Tuning a helical minibinder against a bacterial cofactor biosynthesis domain

An arginine near the start of a helix, just past a glycine-rich loop, is the landmark of the site studied here. It belongs to a bacterial dinitrogenase iron-molybdenum cofactor biosynthesis domain-containing protein, and it shares the surface with several loop histidines. Every structure and binding outcome described below was computed, not measured.

The target sequence was: MKIAITAETSQGLDSQVAQHFGHAPYFILVDIEDGAVTATRDIANPFAEAHQPGEIPEFIRQQNAEVMLSGGMGGRAIEFFTQAGIKTATGATGTVRESLEKYLGGTLVAAAPCAESVAHGHG

The 73-residue starting minibinder was: GESPLERFARRSLERMEAYERTRDPRLLAAFRRFWRENRAEFRRLANSSDQRLRQAYGDAYDFYYNYFPGDLQ

Computed backbone of the complex, before any changes:
């Protein structure tokens, strides 16, 4: 399983989780096998300063990530990830290691697109 | 019915979407003033127990950051 986590620094599992998905300076890609971390890879976010909707989800899809963890994420991003078959989870805090432990232990709830958005946009 | 905070979230996204539809720079400038004048309400969205309101905040924050990142430093 491959998990992507938004991060404020490039320190692997010791990085602090970024609280805002779309402008995190880094992503930490983590390979998990049998509940254990087998590899990590730090990637600079090419869209940290600015991006159009869908650019970051496509970038993460290209990394073969199956899950995107962050402190917070907007509904537009969640929808793009859902359509790409990538699970999302929000509410991550602390280090990447701590957030992975919570996710794998089932204490971070997967985010889903809200059936009724506060906006009535049709795309 | 729609709570005051839910209404605030909906109106915020409507303003954002109006700019995206028209690309009128006056609407972008108006959104910047709206954000600055309503920071307390945006903070309430960010900290809401309602996932829909937090997601609305995330969309608005991401939009704002794209154009005015210096305001968030």
């Amino acid at each position: 399983m491959k998990i992507a986590i938004t991060a404020e620094t490039s320190q692997g599992l010791d990085s602090q989780v970024a609280q805002h998905f779309g402008h995190a300076p880094y992503f930490i890609l983590v390979d998990i096998e049998d509940g254990a971390v087998t590899a990590t890879r730090d990637i600079a976010n090419p869209f940290a300063e600015a991006h159009q909707p869908g650019e970051i989800p496509e970038f993460i899809r290209q990394q073969n990530a199956e899950v995107m963890l962050s402190g917070g994420m907007g509904g537009r991003a969640i929808e793009f990830f859902t359509q790409a078959g990538i699970k999302t989870a929000t509410g991550a805090t602390g280090t990447v290691r701590e957030s992975l432990e919570k996710y794998l232990g089932g204490t971070l709830v997967a985010a889903a697109p809200c059936a009724e958005s506060v906006a009535h946009g049709h795309g | 019915g729609e709570s005051p905070l839910e209404r605030f979230a909906r109106r915020s996204l409507e303003r954002m979407e109006a700019y995206e539809r028209t690309r009128d720079p006056r609407l972008l400038a108006a959104f910047r003033r709206f954000w600055r004048e309503n920071r307390a309400e945006f903070r309430r969205l960010a900290n809401s127990s309602d996932q829909r309101l937090r997601q609305a905040y995330g969309d608005a924050y991401d939009f704002y950051y794209n154009y005015f990142p210096g305001d968030l430093q």

The binder's third helix lay across the site, with its first helix alongside. Each step made one or more swaps in the best design so far, called the parent.

The first step, Tyr65Ser, replaced a ring on the third helix that packed on the target's His23. The variant was predicted to bind much more weakly and was dropped. It could not be placed on the target with confidence, which suggests that serine was too small to support the histidine as the ring had.

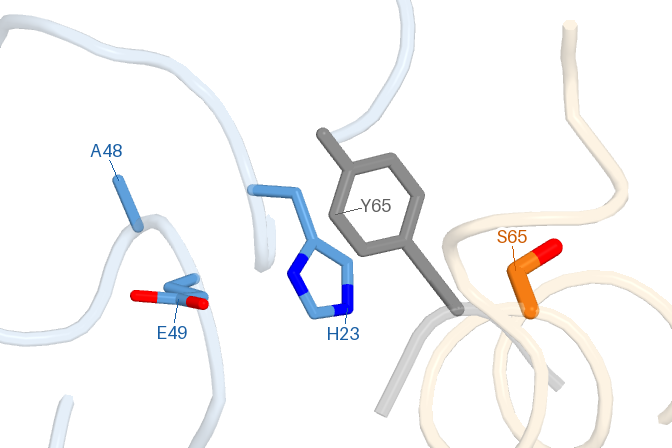
Tyr65Ser, laid onto the parent's pose near target His23, with the old side chain gray, the new one orange and target residues blue. Here and below, any dashes link polar atoms that lie close in one sampled model; the description keeps to bonds found in a majority of the models.

Leu13Ala shortened a first-helix side chain that rested on the target's Ala119. Predicted affinity decreased, and the parent was kept. Alanine made no lasting contact, and the binder's Ala9 and Arg10 also came away from target Val118, so the leucine's bulk probably helped seat this helix.

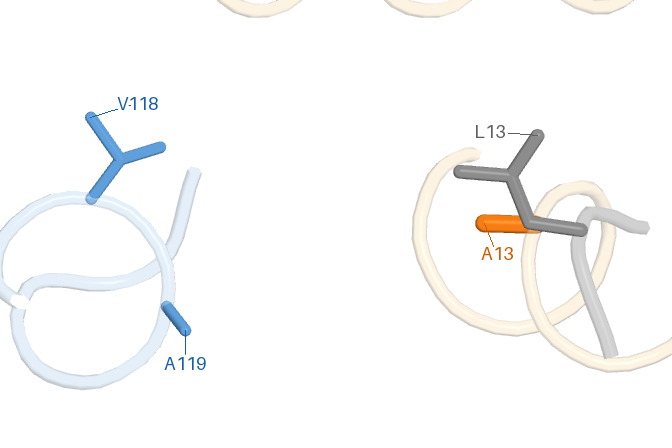
Leu13Ala beside target Val118 and Ala119.

Leu13Ile exchanged the same leucine, with its Ala119 contact, for a branched isomer. Predicted affinity was essentially unchanged, and the leucine stayed. Isoleucine only grazed target Val118, hinting that hydrophobic bulk mattered more here than a particular contact.

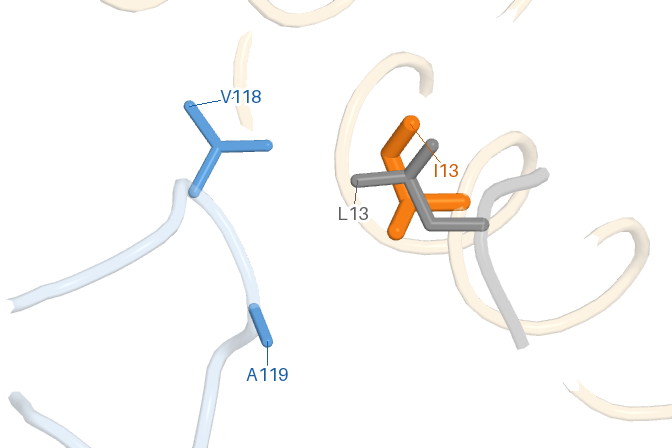
Leu13Ile beside target Val118 and Ala119.

Gly58His added a side chain to the third helix, where glycine had scarcely reached the target's Gly74. This design was predicted to bind more tightly and became the parent. The histidine hydrogen-bonded to target His20 and packed on His20, Gly72 and Met73, apparently filling a vacant space with a ring able to make both polar and nonpolar contacts. Elsewhere, the binder's Gln51 gained a hydrogen bond to the backbone of target Ala112, while the first helix let go of Val118 and Ala119.

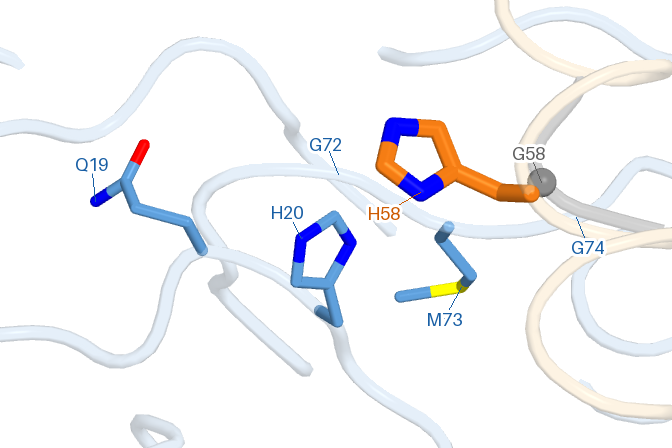
Gly58His among target His20, Gly72, Met73 and Gly74.

Met16Ile, Gln55Phe and Leu72Val came together. Met16, on the first helix, brushed the target's Arg76, and Leu72, in a loop, had no regular partner on the target. Gln55, on the third helix, packed on target Gly75 and Ile78 and hydrogen-bonded to the Ala112 backbone. The combination was expected to reduce affinity and was set aside. Phe55 packed on Gly75, Ile78 and Ala111, but the hydrogen bonds from binder positions 51 and 55 to Ala112 disappeared. Ile16 and Val72 contacted little or nothing, and no single swap could be blamed.

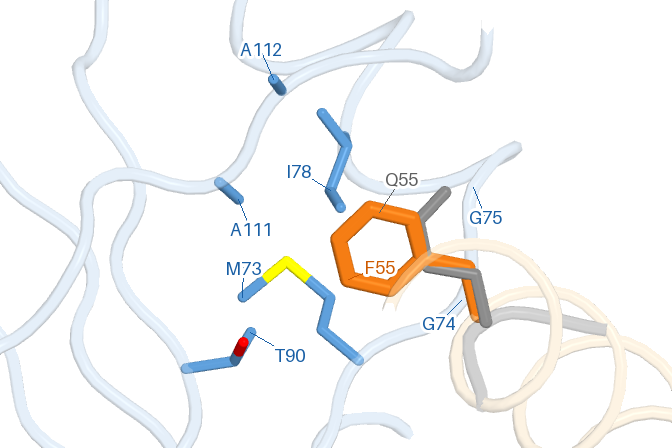
Gln55Phe near target Gly75, Ile78, Ala111 and Ala112.

The next step combined Phe31Tyr, Gln55Phe and Asp71Glu. Gln55 again started against target Gly75, Ile78 and Ala112, whereas Phe31 on the second helix and Asp71 in a loop had no steady hold on the target. The set was predicted to stabilize the complex, and all three swaps were carried forward. Phe55 packed on Gly75, Ile78 and Ala111, with a hydrogen bond between its backbone and that of Gly75. The binder's Leu13 now packed on target Arg76, and its Asp59 on Gly75. An aromatic ring plausibly suits this nonpolar patch, and Tyr31 and Glu71 stayed off the interface. Yet Gln55Phe had fared differently in other company, so the credit belonged to the set.

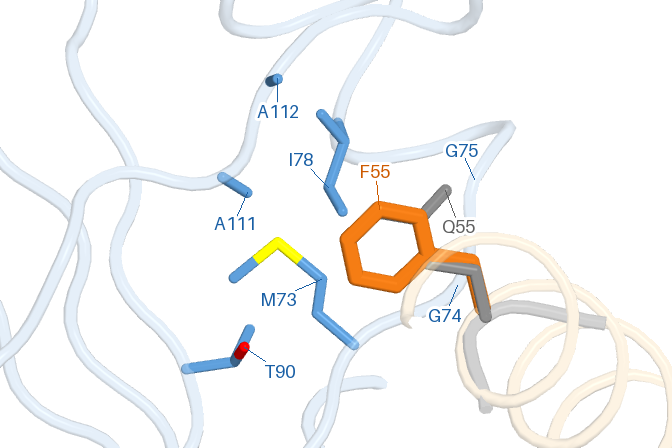
Gln55Phe against target Gly75, Ile78 and Ala111.

Leu13Arg, Arg52Leu and Tyr65Phe altered residues that, respectively, packed on the target's Arg76, skimmed its Ala115 and packed on its His23. By the model, this variant was less likely to bind, and it was discarded. Leu52 packed on Ala115, Phe65 kept the His23 contact, and the binder's Asp62 gained packing on target His51. Arg13, however, held on to nothing. A positive charge near Arg76 was a reasonable suspect, though it was not tested alone.

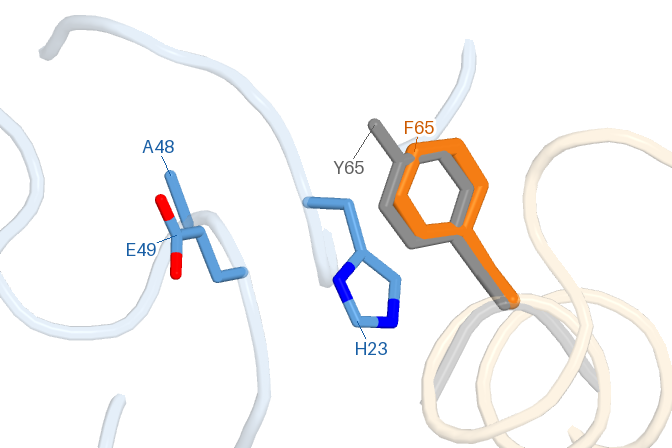
Tyr65Phe beside target His23.

Tyr57Phe removed the hydroxyl from a third-helix ring at the fringe of the target's His20. The swap left predicted binding about where it was and was not adopted. Phenylalanine made the same glancing contact, so the hydroxyl seemed to contribute little.

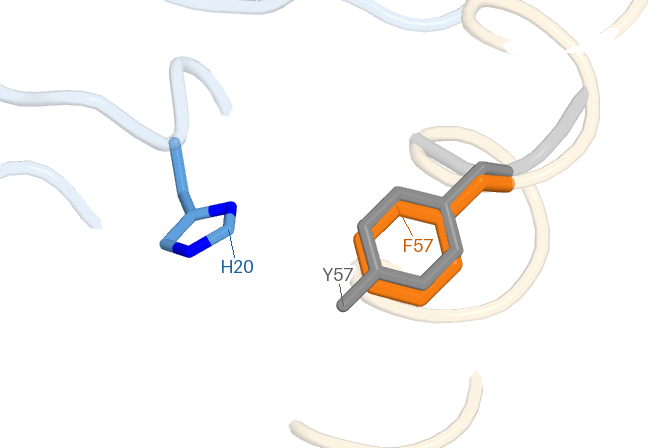
Tyr57Phe near target His20.

Glu20Lys reversed the charge of a first-helix residue that packed on the target's Pro53 and formed a salt bridge with Arg76. Predicted affinity fell sharply, and the glutamate was retained. Lysine put a positive charge close to Arg76, probably turning attraction into repulsion. The binder's Leu13 and Asp59 both stopped packing on that arginine, and its Arg23 lost a hydrogen bond to target Gln52.

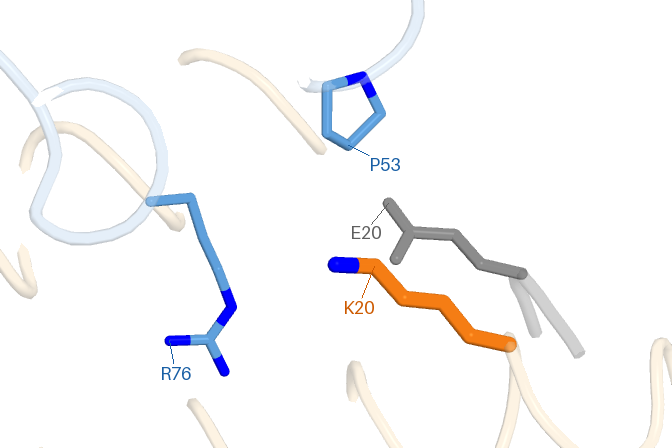
Glu20Lys near target Pro53 and Arg76.

Glu20Phe, Phe55Met and Asp59Glu followed. Glu20 held the target's Pro53 and Arg76, and Phe55 covered Gly75, Ile78 and Ala111. Asp59, on the third helix, packed along target Gly74 to Arg76, hydrogen-bonded to the backbone of Gly75 and Arg76, and formed its own salt bridge with the arginine. The trio was predicted to destabilize the complex greatly and was rejected. Phe20 packed on Pro53 and Arg76 but could form no salt bridge, Met55 reached only Ile78, and Glu59 kept the polar contacts. The binder's Arg52 gained target Cys114, while Leu13 left Arg76. The lost charge pair and thinner packing were likely contributors.

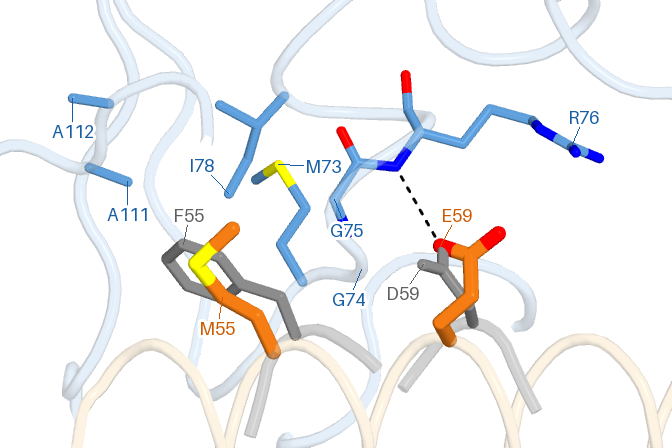
Asp59Glu and Phe55Met near target Gly75, Arg76 and Ile78.

Met16Pro changed the first-helix methionine that lightly touched the target's Arg76. It was expected to reduce affinity greatly, so the parent stood. Proline made no steady contact, and although the binder's Tyr57 settled on target His20, its Leu13 lost Arg76, Arg23 lost Gln52 and Asp59 lost packing on Gly75. Proline cannot donate a backbone hydrogen bond and may have distorted the helix, displacing its neighbors.

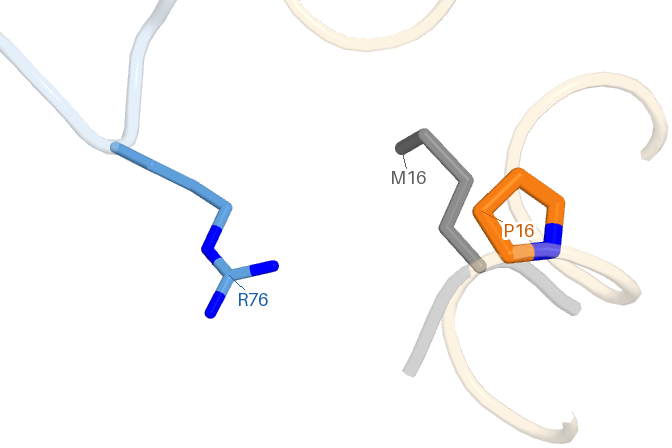
Met16Pro near target Arg76.

Asn66Asp put a charge on a third-helix residue that packed on the target's Ala50 and hydrogen-bonded to the His51 backbone. The variant was predicted to bind more weakly and went no further. Aspartate kept both contacts and added a hydrogen bond to target His23, while the binder's Asp62 gained packing on His51. These contacts did not explain the result, though a new charge near target Glu49 may have carried a cost.

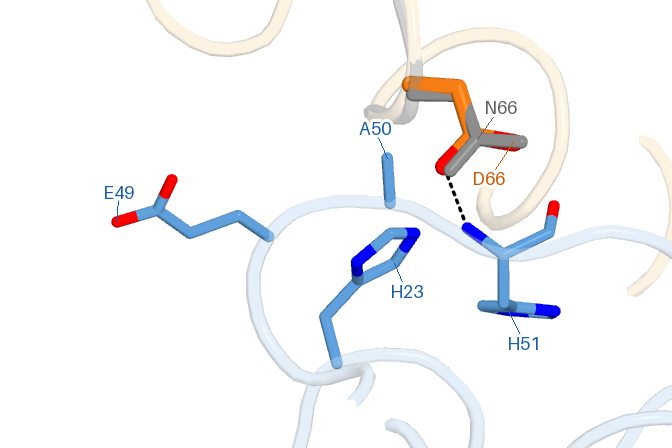
Asn66Asp among target His23, Glu49, Ala50 and His51.

Met16Tyr, Asp59Ser and Tyr65Ser changed the residue brushing the target's Arg76, the aspartate gripping Gly74 to Arg76, and the ring on His23. The model made this design far less likely to bind, and it was abandoned. No reliable pose emerged. Tyr65Ser alone had done the same to the starting design, so the effects of the other swaps could not be read.

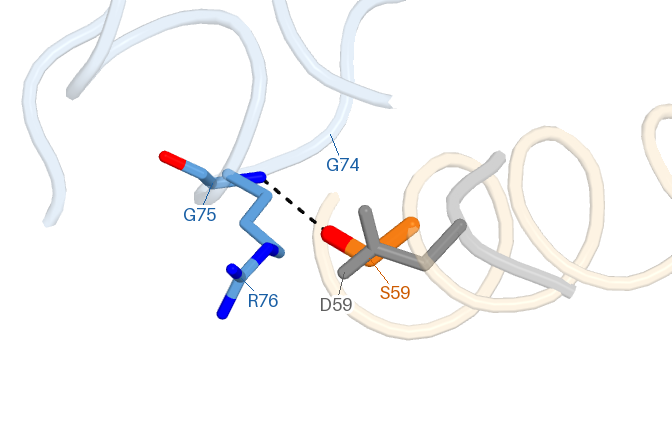
Asp59Ser near target Gly74, Gly75 and Arg76.

Leu13Ala was then tried in the current parent, where the leucine packed on the target's Arg76. Predicted affinity decreased, and leucine remained. Alanine again fell short of the target, suggesting that a large hydrophobic side chain was useful here even with a different partner.

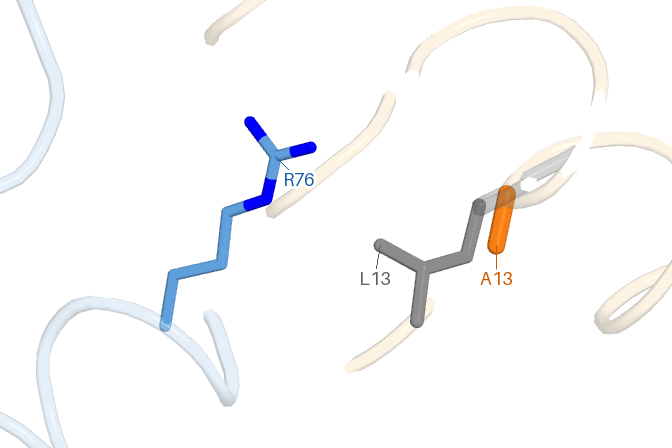
Leu13Ala near target Arg76.

Glu20Lys, Asp59Glu and Asp62Glu altered both salt-bridge partners of the target's Arg76, along with a third-helix aspartate hydrogen-bonded to target His23 and His51. Together they were predicted to weaken binding severely, and none was kept. The binder found no dependable position on the target. The charge reversal, already costly alone, may have been enough, leaving the effect of lengthening the aspartates uncertain.

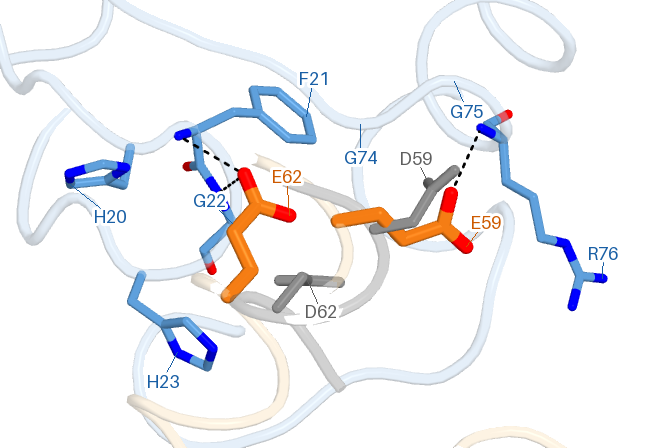
Asp62Glu and Asp59Glu near target His23, Gly75 and Arg76.

Asp62Gln replaced the aspartate bonded to the target's His23 and His51 with a longer, neutral side chain. This was predicted to destabilize the complex substantially, and the parent was kept. Glutamine hydrogen-bonded to the backbone of target Gly22 instead and packed on Gly22 and His51. The binder's Tyr61 gained packing on His23, but His58 lost its hydrogen bond to His20, Asn66 left Ala50 and Leu13 left Arg76. A short carboxylate seemed to fit between the histidines, although length and charge were not separated.

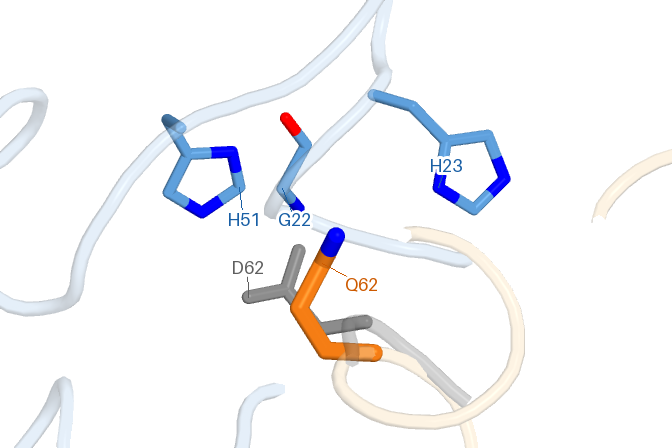
Asp62Gln among target Gly22, His23 and His51.

The best design overall carried Gly58His together with Phe31Tyr, Gln55Phe and Asp71Glu. It was predicted to bind much more tightly than the starting design, with a confidently modelled interface.

Its sequence was: GESPLERFARRSLERMEAYERTRDPRLLAAYRRFWRENRAEFRRLANSSDQRLRFAYHDAYDFYYNYFPGELQ

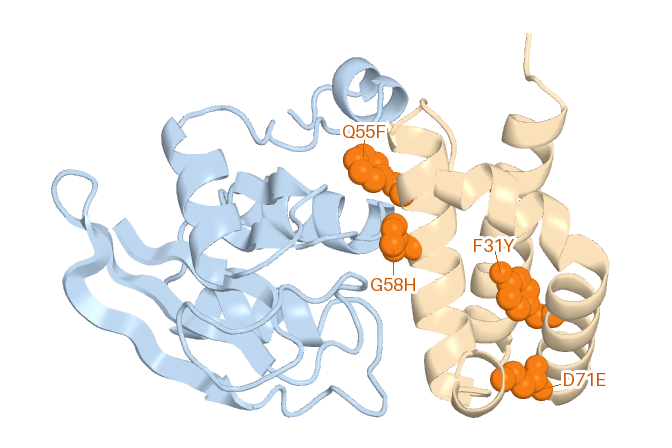
The final complex, with the target pale blue, the binder pale orange and side chains that differ from the start as orange spheres.

Around the target's Arg76, the predictions favored acidic side chains at binder positions 20 and 59 and hydrophobic bulk at 13. Against the target's histidines, they favored histidine at 58, a short aspartate at 62, an aromatic ring at 65 and neutral asparagine at 66, with Tyr61 also resting on His20. Phenylalanine at 55 covered target Gly75, Ile78 and Ala111, though its benefit was never isolated. They argued against a positive charge facing Arg76, small residues at 13 or 65, glutamine at 62, aspartate at 66 and proline within the first helix.